# Side chain by side chain: a minibinder for a HEAT repeat protein

The target was a HEAT repeat domain-containing protein from Actinomycetota.

Target sequence: MTLAEAAAQADDLAQQGSERELAQLRSQWDEELESAARSPDYRERAVAYRAIGQFRFRQKLELLRRGLDDESPACRGSALLALELLSRDHPGDINADRPLLHKLVSDAEENPAVRRLAVMSLKNGSPQRDTIVILESLAGDDEADRELRAAAKRVAELLKKKGR

Starting binder: LSPKMKKMSKKERKEFRKLLRKLAKGVKKAIAKLKKKVKRLGKTEEGDNEDILLGFLQLFQINTEREIA

Structure prediction before any mutation:
Amino acid sequence: MTLAEAAAQADDLAQQGSERELAQLRSQWDEELESAARSPDYRERAVAYRAIGQFRFRQKLELLRRGLDDESPACRGSALLALELLSRDHPGDINADRPLLHKLVSDAEENPAVRRLAVMSLKNGSPQRDTIVILESLAGDDEADRELRAAAKRVAELLKKKGR
Amino acid sequence: LSPKMKKMSKKERKEFRKLLRKLAKGVKKAIAKLKKKVKRLGKTEEGDNEDILLGFLQLFQINTEREIA
């Protein structure tokens, strides 16, 4: 069984609420996940960062943060997908990574799919004025993709409502 | 219901689901654009990265539909 296959099983266990089996699978695959996250092969690193989300492996949030700054856009996207999933009930996970998330959202040279996943992750955080300002700036940026602008506008509106 | 949604009023949950549906619609459009980009790029390192990202947008769509449910 591969790390990718184990992570798929972990995701199924998490959805079923099978916490004991999930904890056992985390312990079994911890070292291989860490090794894959340090691979020179970006495909292996992307699998590792996604697996952090699939395992619901919140103890690996520091490792996941390294993925947000990975040289590969696939790895940055993988880490953002995992972060979005982990942070749905844990706004602190977003709040801890705000500098990196703001950088990704604000970078016009960043891959559009990565920027979108960063915007989507920010919906899970606590409201902050700097975050809202950054999202409104993207929403009004005529050089940005139309659908990315729309997503930024809607997330900014959500965060403003949370802050009331 | 997730712990976050349990804290919301009935009105707040309805508005949040409406937001998630609008975001999911935008993701579908982004997926369609990215499929064309992947086809154009072919079997290159850039093309492989974009194809992996395409998969992550598709997974995000599925995860969002579960959150709406």
């Amino acid at each position: 069984m591969t790390l990718a296959e184990a992570a798929a099983q972990a995701d199924d266990l998490a959805q079923q609420g099978s916490e004991r089996e999930l904890a056992q699978l985390r312990s079994q695959w911890d070292e291989e996940l860490e090794s894959a996250a340090r691979s020179p092969d970006y495909r292996e690193r992307a699998v590792a960062y996604r697996a952090i989300g699939q395992f619901r492996f919140r103890q690996k949030l520091e490792l996941l943060r390294r993925g947000l700054d990975d040289e590969s856009p696939a790895c940055r996207g993988s880490a953002l997908l995992a972060l979005e999933l982990l942070s749905r009930d844990h706004p602190g996970d977003i709040n801890a990574d705000r500098p990196l998330l703001h950088k990704l959202v604000s970078d016009a040279e960043e891959n559009p799919a990565v920027r979108r996943l960063a915007v989507m992750s920010l919906k899970n955080g606590s409201p902050q004025r700097d975050t809202i300002v950054i999202l409104e700036s993207l929403a009004g940026d005529d050089e940005a993709d139309r659908e990315l602008r729309a997503a930024a506008k809607r997330v900014a509106e959500l965060l403003k409502k949370k802050g009331r | 219901l997730s712990p976050k949604m349990k804290k919301m009023s009935k009105k707040e949950r309805k508005e949040f689901r409406k937001l998630l549906r609008k975001l999911a619609k935008g993701v579908k459009k982004a997926i369609a654009k990215l499929k064309k980009k992947v086809k154009r790029l072919g079997k290159t390192e850039e093309g492989d990265n974009e194809d992996i990202l395409l998969g992550f947008l598709q997974l995000f769509q599925i995860n969002t539909e579960r959150e709406i449910a």

All structures and binding effects described here were computed, not measured.

## Helix 2 and its neighbours

The first step made L20K in the starting binder, our initial template, replacing a leucine that rested against the target's K123. The L20K form was predicted to grip the target much less tightly. The lysine only grazed target L158, and binder P3 and K4 lost their contacts with target D89. Repulsion from K123 may have been responsible.

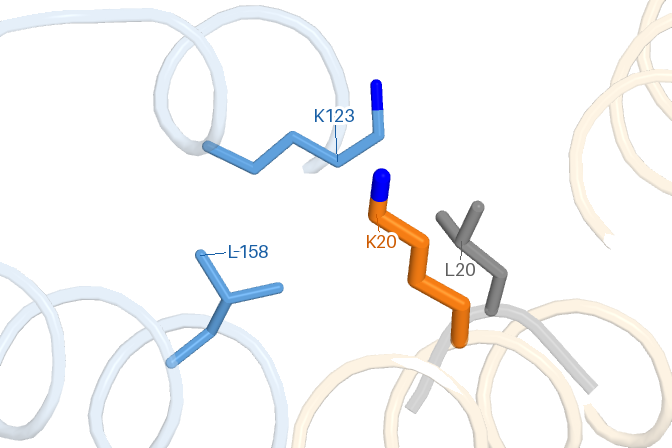
L20K, with the old side chain in gray, the new one in orange, and target residues K123 and L158 in blue. Only one of the repeated predictions is pictured each time, with dashes for its possible hydrogen bonds; some don't hold up in repeat predictions, and the text doesn't count them.

Next, K29H changed a lysine lying against the target's E147. With K29H, the modelled complex seemed far more loosely bound. The binder could not be placed reliably, but a shorter, mostly neutral histidine plausibly suits that acidic neighbour less well.

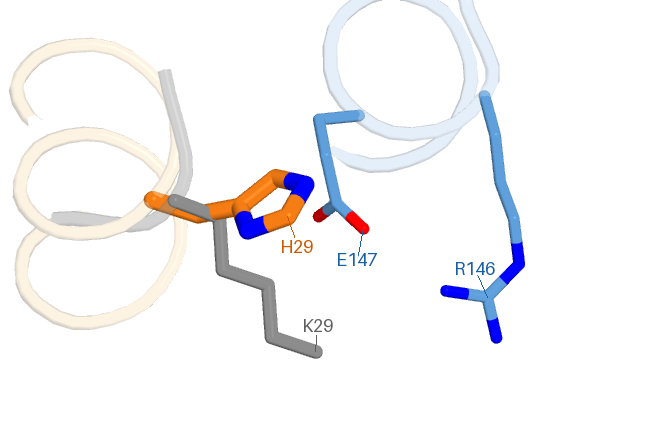
K29H overlaid on the template's pose, near target R146 and E147.

L23Y and N49F came together. The binder's L23 touched target M120, A151, R154 and V155, while its N49, on helix 3, touched target Y42 and P73 and hydrogen-bonded to S72 and the A74 backbone. The pair yielded a much looser predicted binder, with no dependable pose. Either aromatic ring might have crowded its site, and phenylalanine cannot make asparagine's hydrogen bonds.

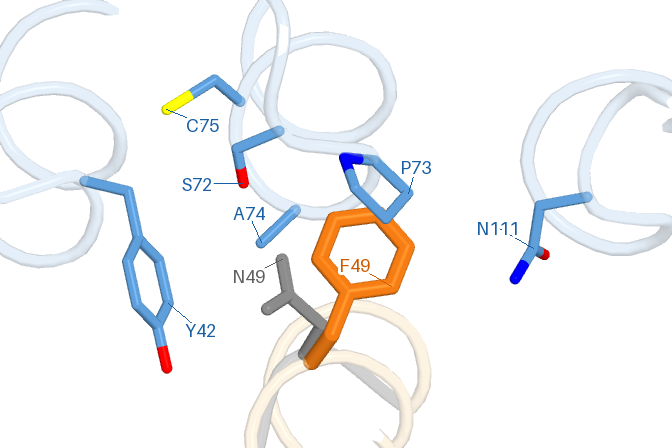
N49F overlaid on the template's pose, near target Y42, S72, P73 and A74.

L34F enlarged a leucine that only brushed the target's A113. Following L34F, the binder was expected to bind much less tightly. Yet the ring contacted target P112 and A113, and binder D48 gained a hydrogen bond to target Y42. These added contacts do not explain the loss.

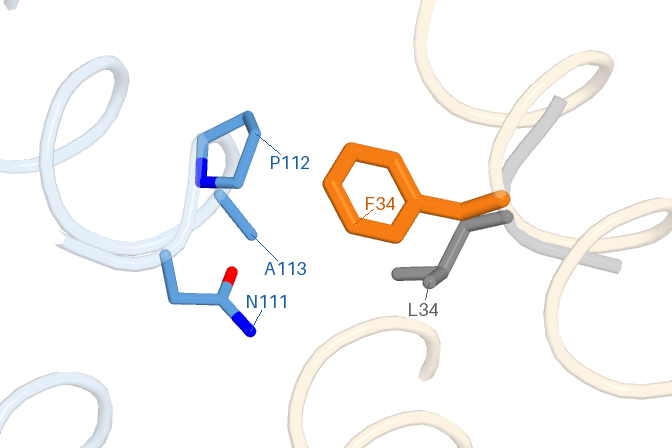
L34F beside target N111, P112 and A113.

## Along helix 3

Q61L replaced a glutamine with no lasting target contact. The Q61L form was predicted to grip the target more tightly, and it became the template. The leucine made no lasting contact either, and binder E67 lost its salt bridge to target K123, so the interface offers no clear explanation. Leucine's preference for helices may have steadied the binder itself.

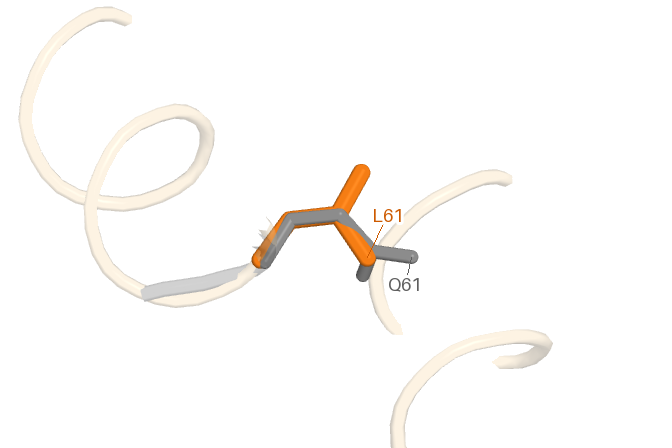
Q61L, with no target residue near enough to be drawn.

The next step paired G26D, at a helix 2 glycine just within reach of target R116 and E147, with L57V, at a leucine touching target A113 and L117. With both, the modelled complex seemed much more loosely bound. The binder shifted: D26 met target A150 and formed a salt bridge with R154, while V57 kept only L117. Reduced nonpolar contact or the shift could have outweighed the new bridge.

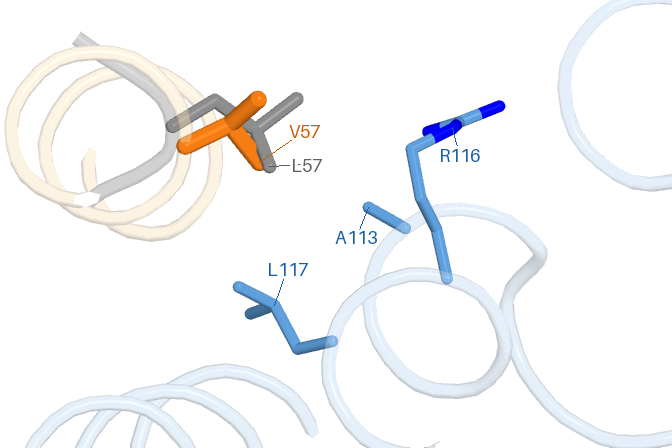
L57V beside target A113, R116 and L117.

N49Y and R66G altered an asparagine that lay against target Y42 and P73 and an arginine that leaned on target Q15. Together they yielded a far looser predicted binder. No trustworthy placement emerged. Tyrosine may have been too bulky, or glycine may have loosened the helix while giving up the Q15 contact.

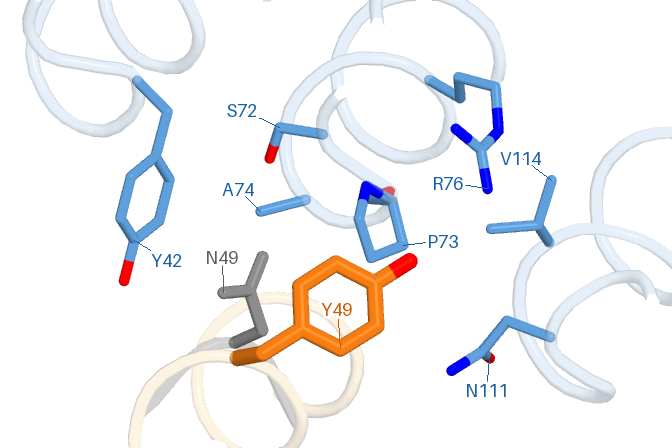
N49Y overlaid on the template's pose, near target Y42, S72, P73 and A74.

L57M changed only the leucine touching target A113 and L117. Following L57M, the binder was expected to bind about as tightly as the template, which was kept. Methionine held both contacts and added target R116, with small contact changes elsewhere along helix 3. This patch apparently accepts a flexible hydrophobic side chain of similar size.

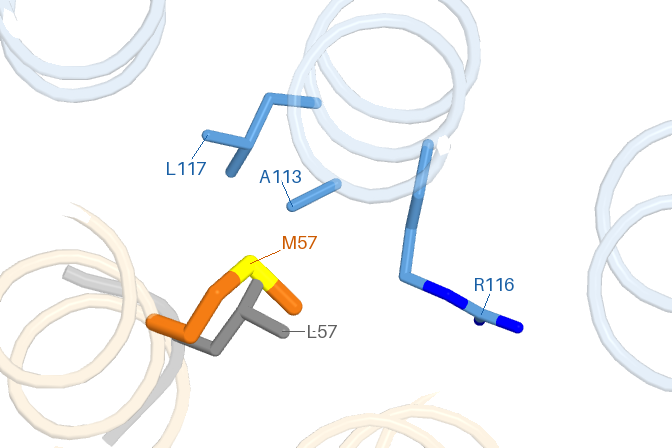
L57M beside target A113, R116 and L117.

L53M replaced a leucine nestled among target P73, A74, A113 and V114, while T64D replaced a threonine that skimmed target R88. This form was predicted to grip much less tightly, and its position was uncertain. The site may need leucine's branched shape, although aspartate could also have weakened the helix.

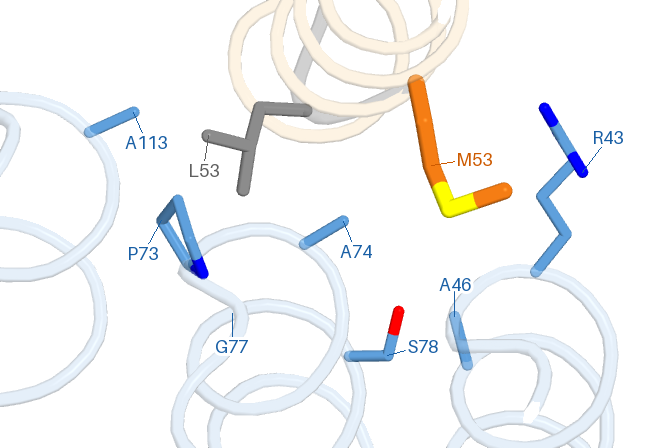
L53M with target residues including P73, A74, G77 and A113.

N49M, at the asparagine beside target Y42 and P73, was combined with L59D, at a leucine against target R50 and L81. With these mutations, the modelled complex seemed more loosely bound. The binder moved, bringing M49 against target P73, G77, A113 and V114 and leaving D59 only a glancing contact with target R88. Methionine may have favored the displaced position, and aspartate probably suits L81 poorly.

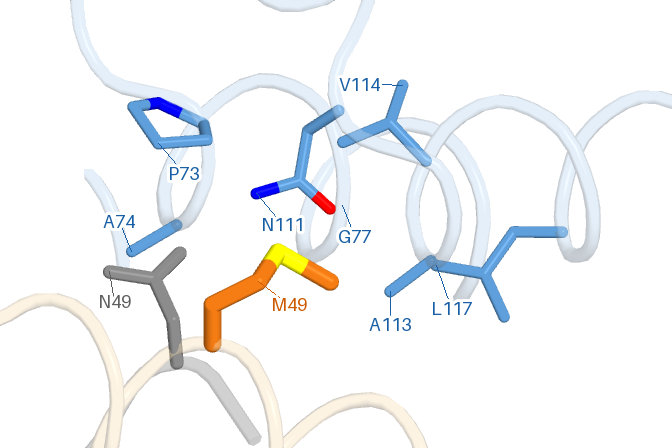
N49M near target P73, G77, A113 and V114, with the template overlaid on the new pose.

L53S changed the leucine among target P73, A74, A113 and V114, and F60M changed a phenylalanine touching target E84, L117 and M120. The combination yielded a much looser predicted binder. There was no reliable pose to inspect, but shrinking two central hydrophobic side chains, and making one polar, probably left too little nonpolar contact.

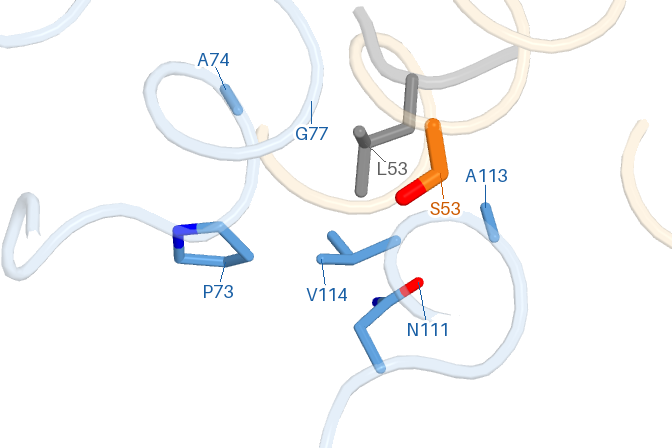
L53S overlaid on the template's pose, near target P73, A74, A113 and V114.

## Around the target's R154, R116 and R88

K22D reversed the charge of a lysine alongside the target's R154. Following K22D, the binder was expected to bind about as tightly as the template, and the mutation was not kept. Aspartate formed a salt bridge with R154, but binder L23 lost touch with that arginine. The two effects may have cancelled.

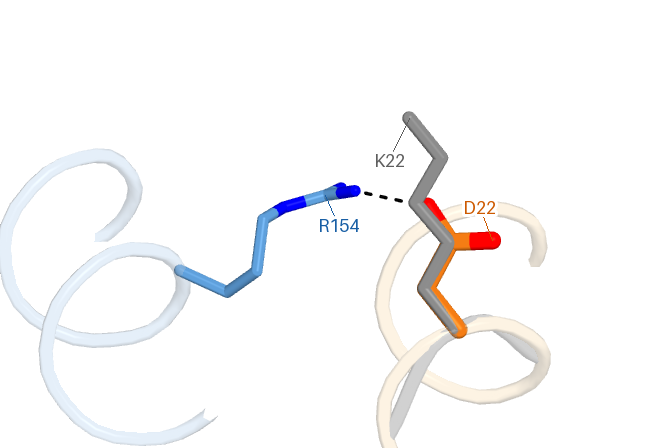
K22D beside target R154.

F60V shrank the phenylalanine against target E84, L117 and M120, while E67P replaced a glutamate salt-bridged to target R88. This form was predicted to grip far less tightly. The binder shifted, and neither new residue kept a consistent target contact. Losing the ring, losing the bridge or putting proline in a helix could each have contributed.

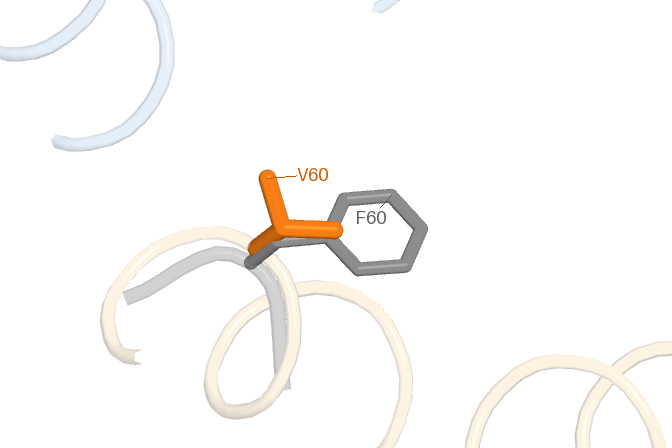
F60V, with the template overlaid on the new pose and no target residue near enough to be drawn.

A30K lengthened an alanine that sat against the target's R116. With A30K, the modelled complex seemed much more loosely bound. No convincing arrangement was found. A long, positive side chain probably fits badly so close to an arginine.

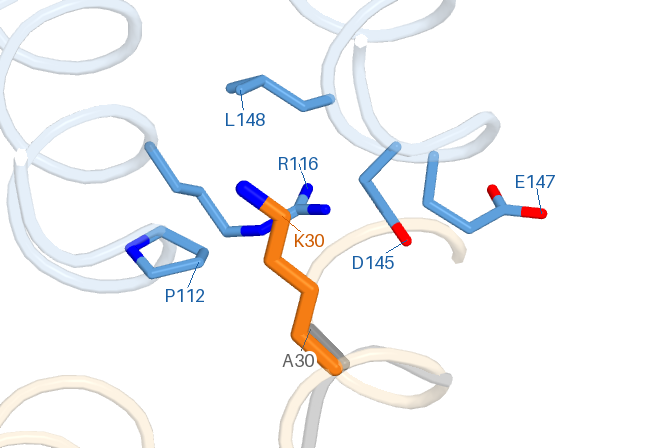
A30K overlaid on the template's pose, near target R116, D145 and E147.

L23E and L59Q made two leucines polar, the first touching target M120, K123, A151 and R154, the second target R50 and L81. They yielded a binder predicted to be roughly equivalent to the template, which stayed in place. The glutamate retained M120 and formed salt bridges with target R116 and R154, while the glutamine retained L81 and hydrogen-bonded to R50. These polar bonds may have repaid the lost hydrophobic contact.

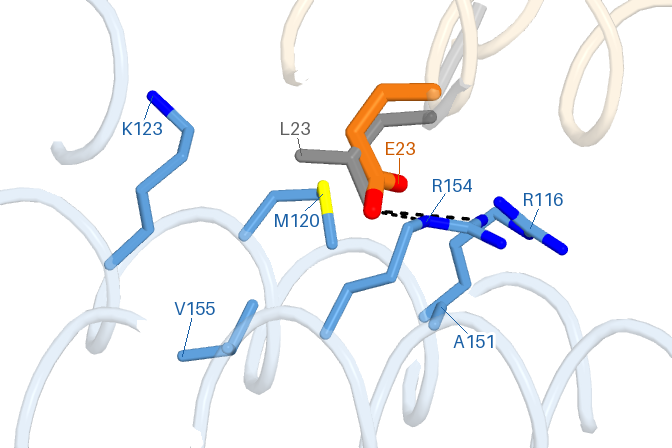
L23E among target residues including R116, M120 and R154.

K4R changed a helix 1 lysine near the target's similarly charged K162, and L19V shortened a leucine against target R154 and L158. Following both, the binder was expected to bind more tightly, and it became the template. Its R4 lay against target R88 and hydrogen-bonded to that residue's backbone, to target N124 and, through its own backbone, to target D89. Binder V19 only brushed L158. The hydrogen bonds may have outweighed repulsion from target R88 and K123, but neither mutation was tested alone.

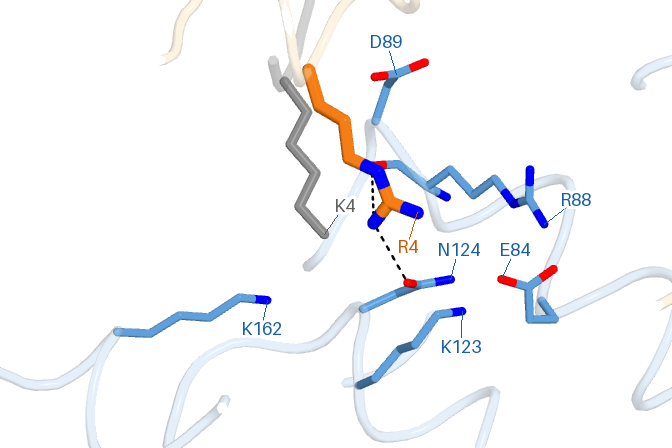
K4R among target residues including R88, D89, K123 and N124.

## The middle and end of helix 3

V27L enlarged a helix 2 valine that grazed target R116 and M120, and L53F enlarged the leucine now touching target P73, A74 and V114. This form was predicted to grip much less tightly. The new leucine met R116, and the ring exchanged A74 for target N111 and A113. Meanwhile, binder A30, N49 and E50 lost their respective contacts with target R116, Y42 and N111, suggesting that the extra bulk displaced useful neighbours.

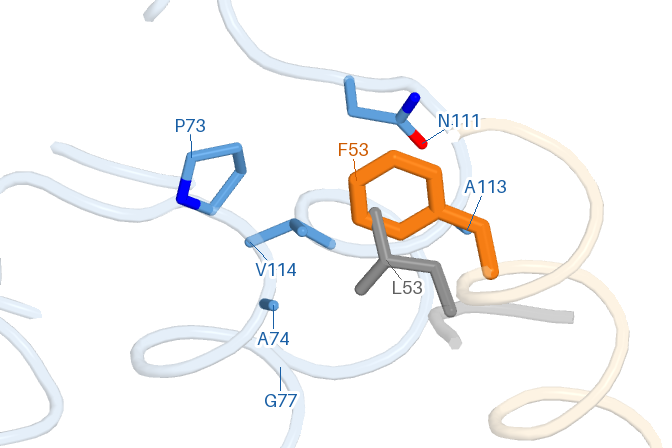
L53F among target residues including P73, N111, A113 and V114.

V27I and L53R changed the same lightly engaged valine and the same leucine on target P73, A74 and V114. With these, the modelled complex seemed far more loosely bound. The binder took a different pose, with I27 making no regular target contact and R53 forming a salt bridge to target E147, near R116. The original nonpolar site probably could not accommodate a charge.

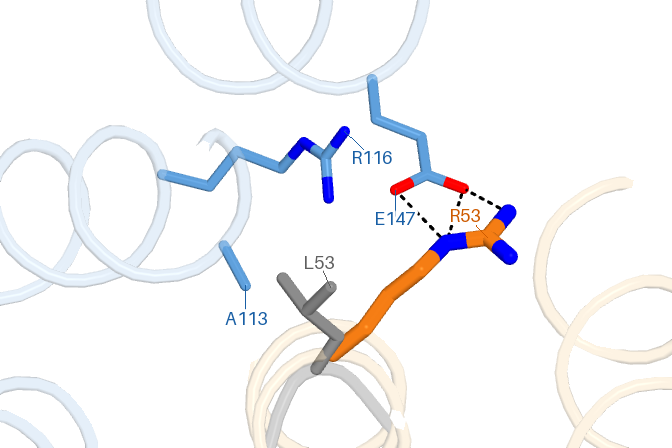
L53R near target A113, R116 and E147, with the template overlaid on the new pose.

R66V replaced an arginine that touched and hydrogen-bonded to the target's Q15. It yielded a much looser predicted binder, with no reliable placement. Like the earlier glycine, valine cannot supply that hydrogen bond and suits a helix less well than arginine, either of which might explain the loss.

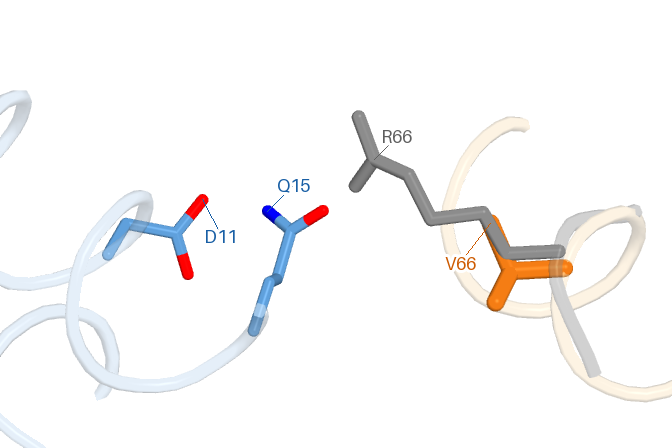
R66V overlaid on the template's pose, near target D11 and Q15.

## The whole interface

The best design carried K4R, L19V and Q61L, and its predicted binding was far better than that of the starting binder.

Final sequence: LSPRMKKMSKKERKEFRKVLRKLAKGVKKAIAKLKKKVKRLGKTEEGDNEDILLGFLQLFLINTEREIA

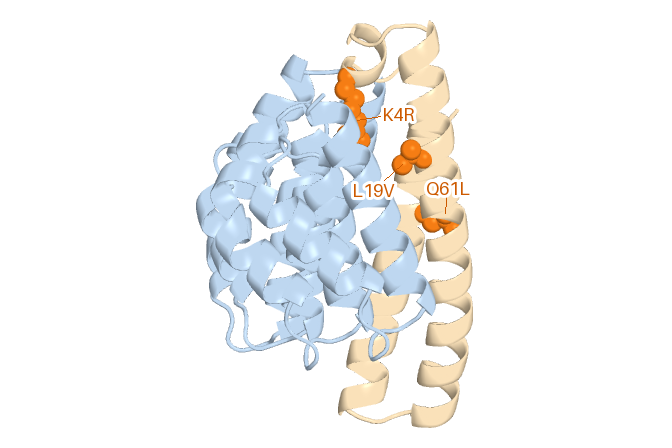
The final complex, with the target in pale blue, the binder in pale orange, and the K4R, L19V and Q61L side chains as orange spheres.

For this target, the predictions favor a hydrophobic face on helix 3, where binder L53, F56, L57 and F60 cover target P73, A74, L81, V114, L117 and M120. Position 57 accepted methionine. Every replacement of binder N49, L53 or F60 fared worse, though always alongside another mutation, and F56 was never varied.

Around that face, the predictions favor a binder with leucine at 20 and 34, lysine at 29, a small alanine at 30 and arginine at 66. They also favor leucine at 61, away from the target, and a hydrogen-bonding arginine at 4 together with valine at 19. Polar partners for the target's arginines were tolerated at binder position 22, and jointly at 23 and 59, without a gain.

The predictions argue against new positive charges beside target K123 or R116 at binder positions 20 and 30, aromatic bulk at 49, a ring or charge at 53, smaller side chains at 60, and poor helix formers near the end of helix 3.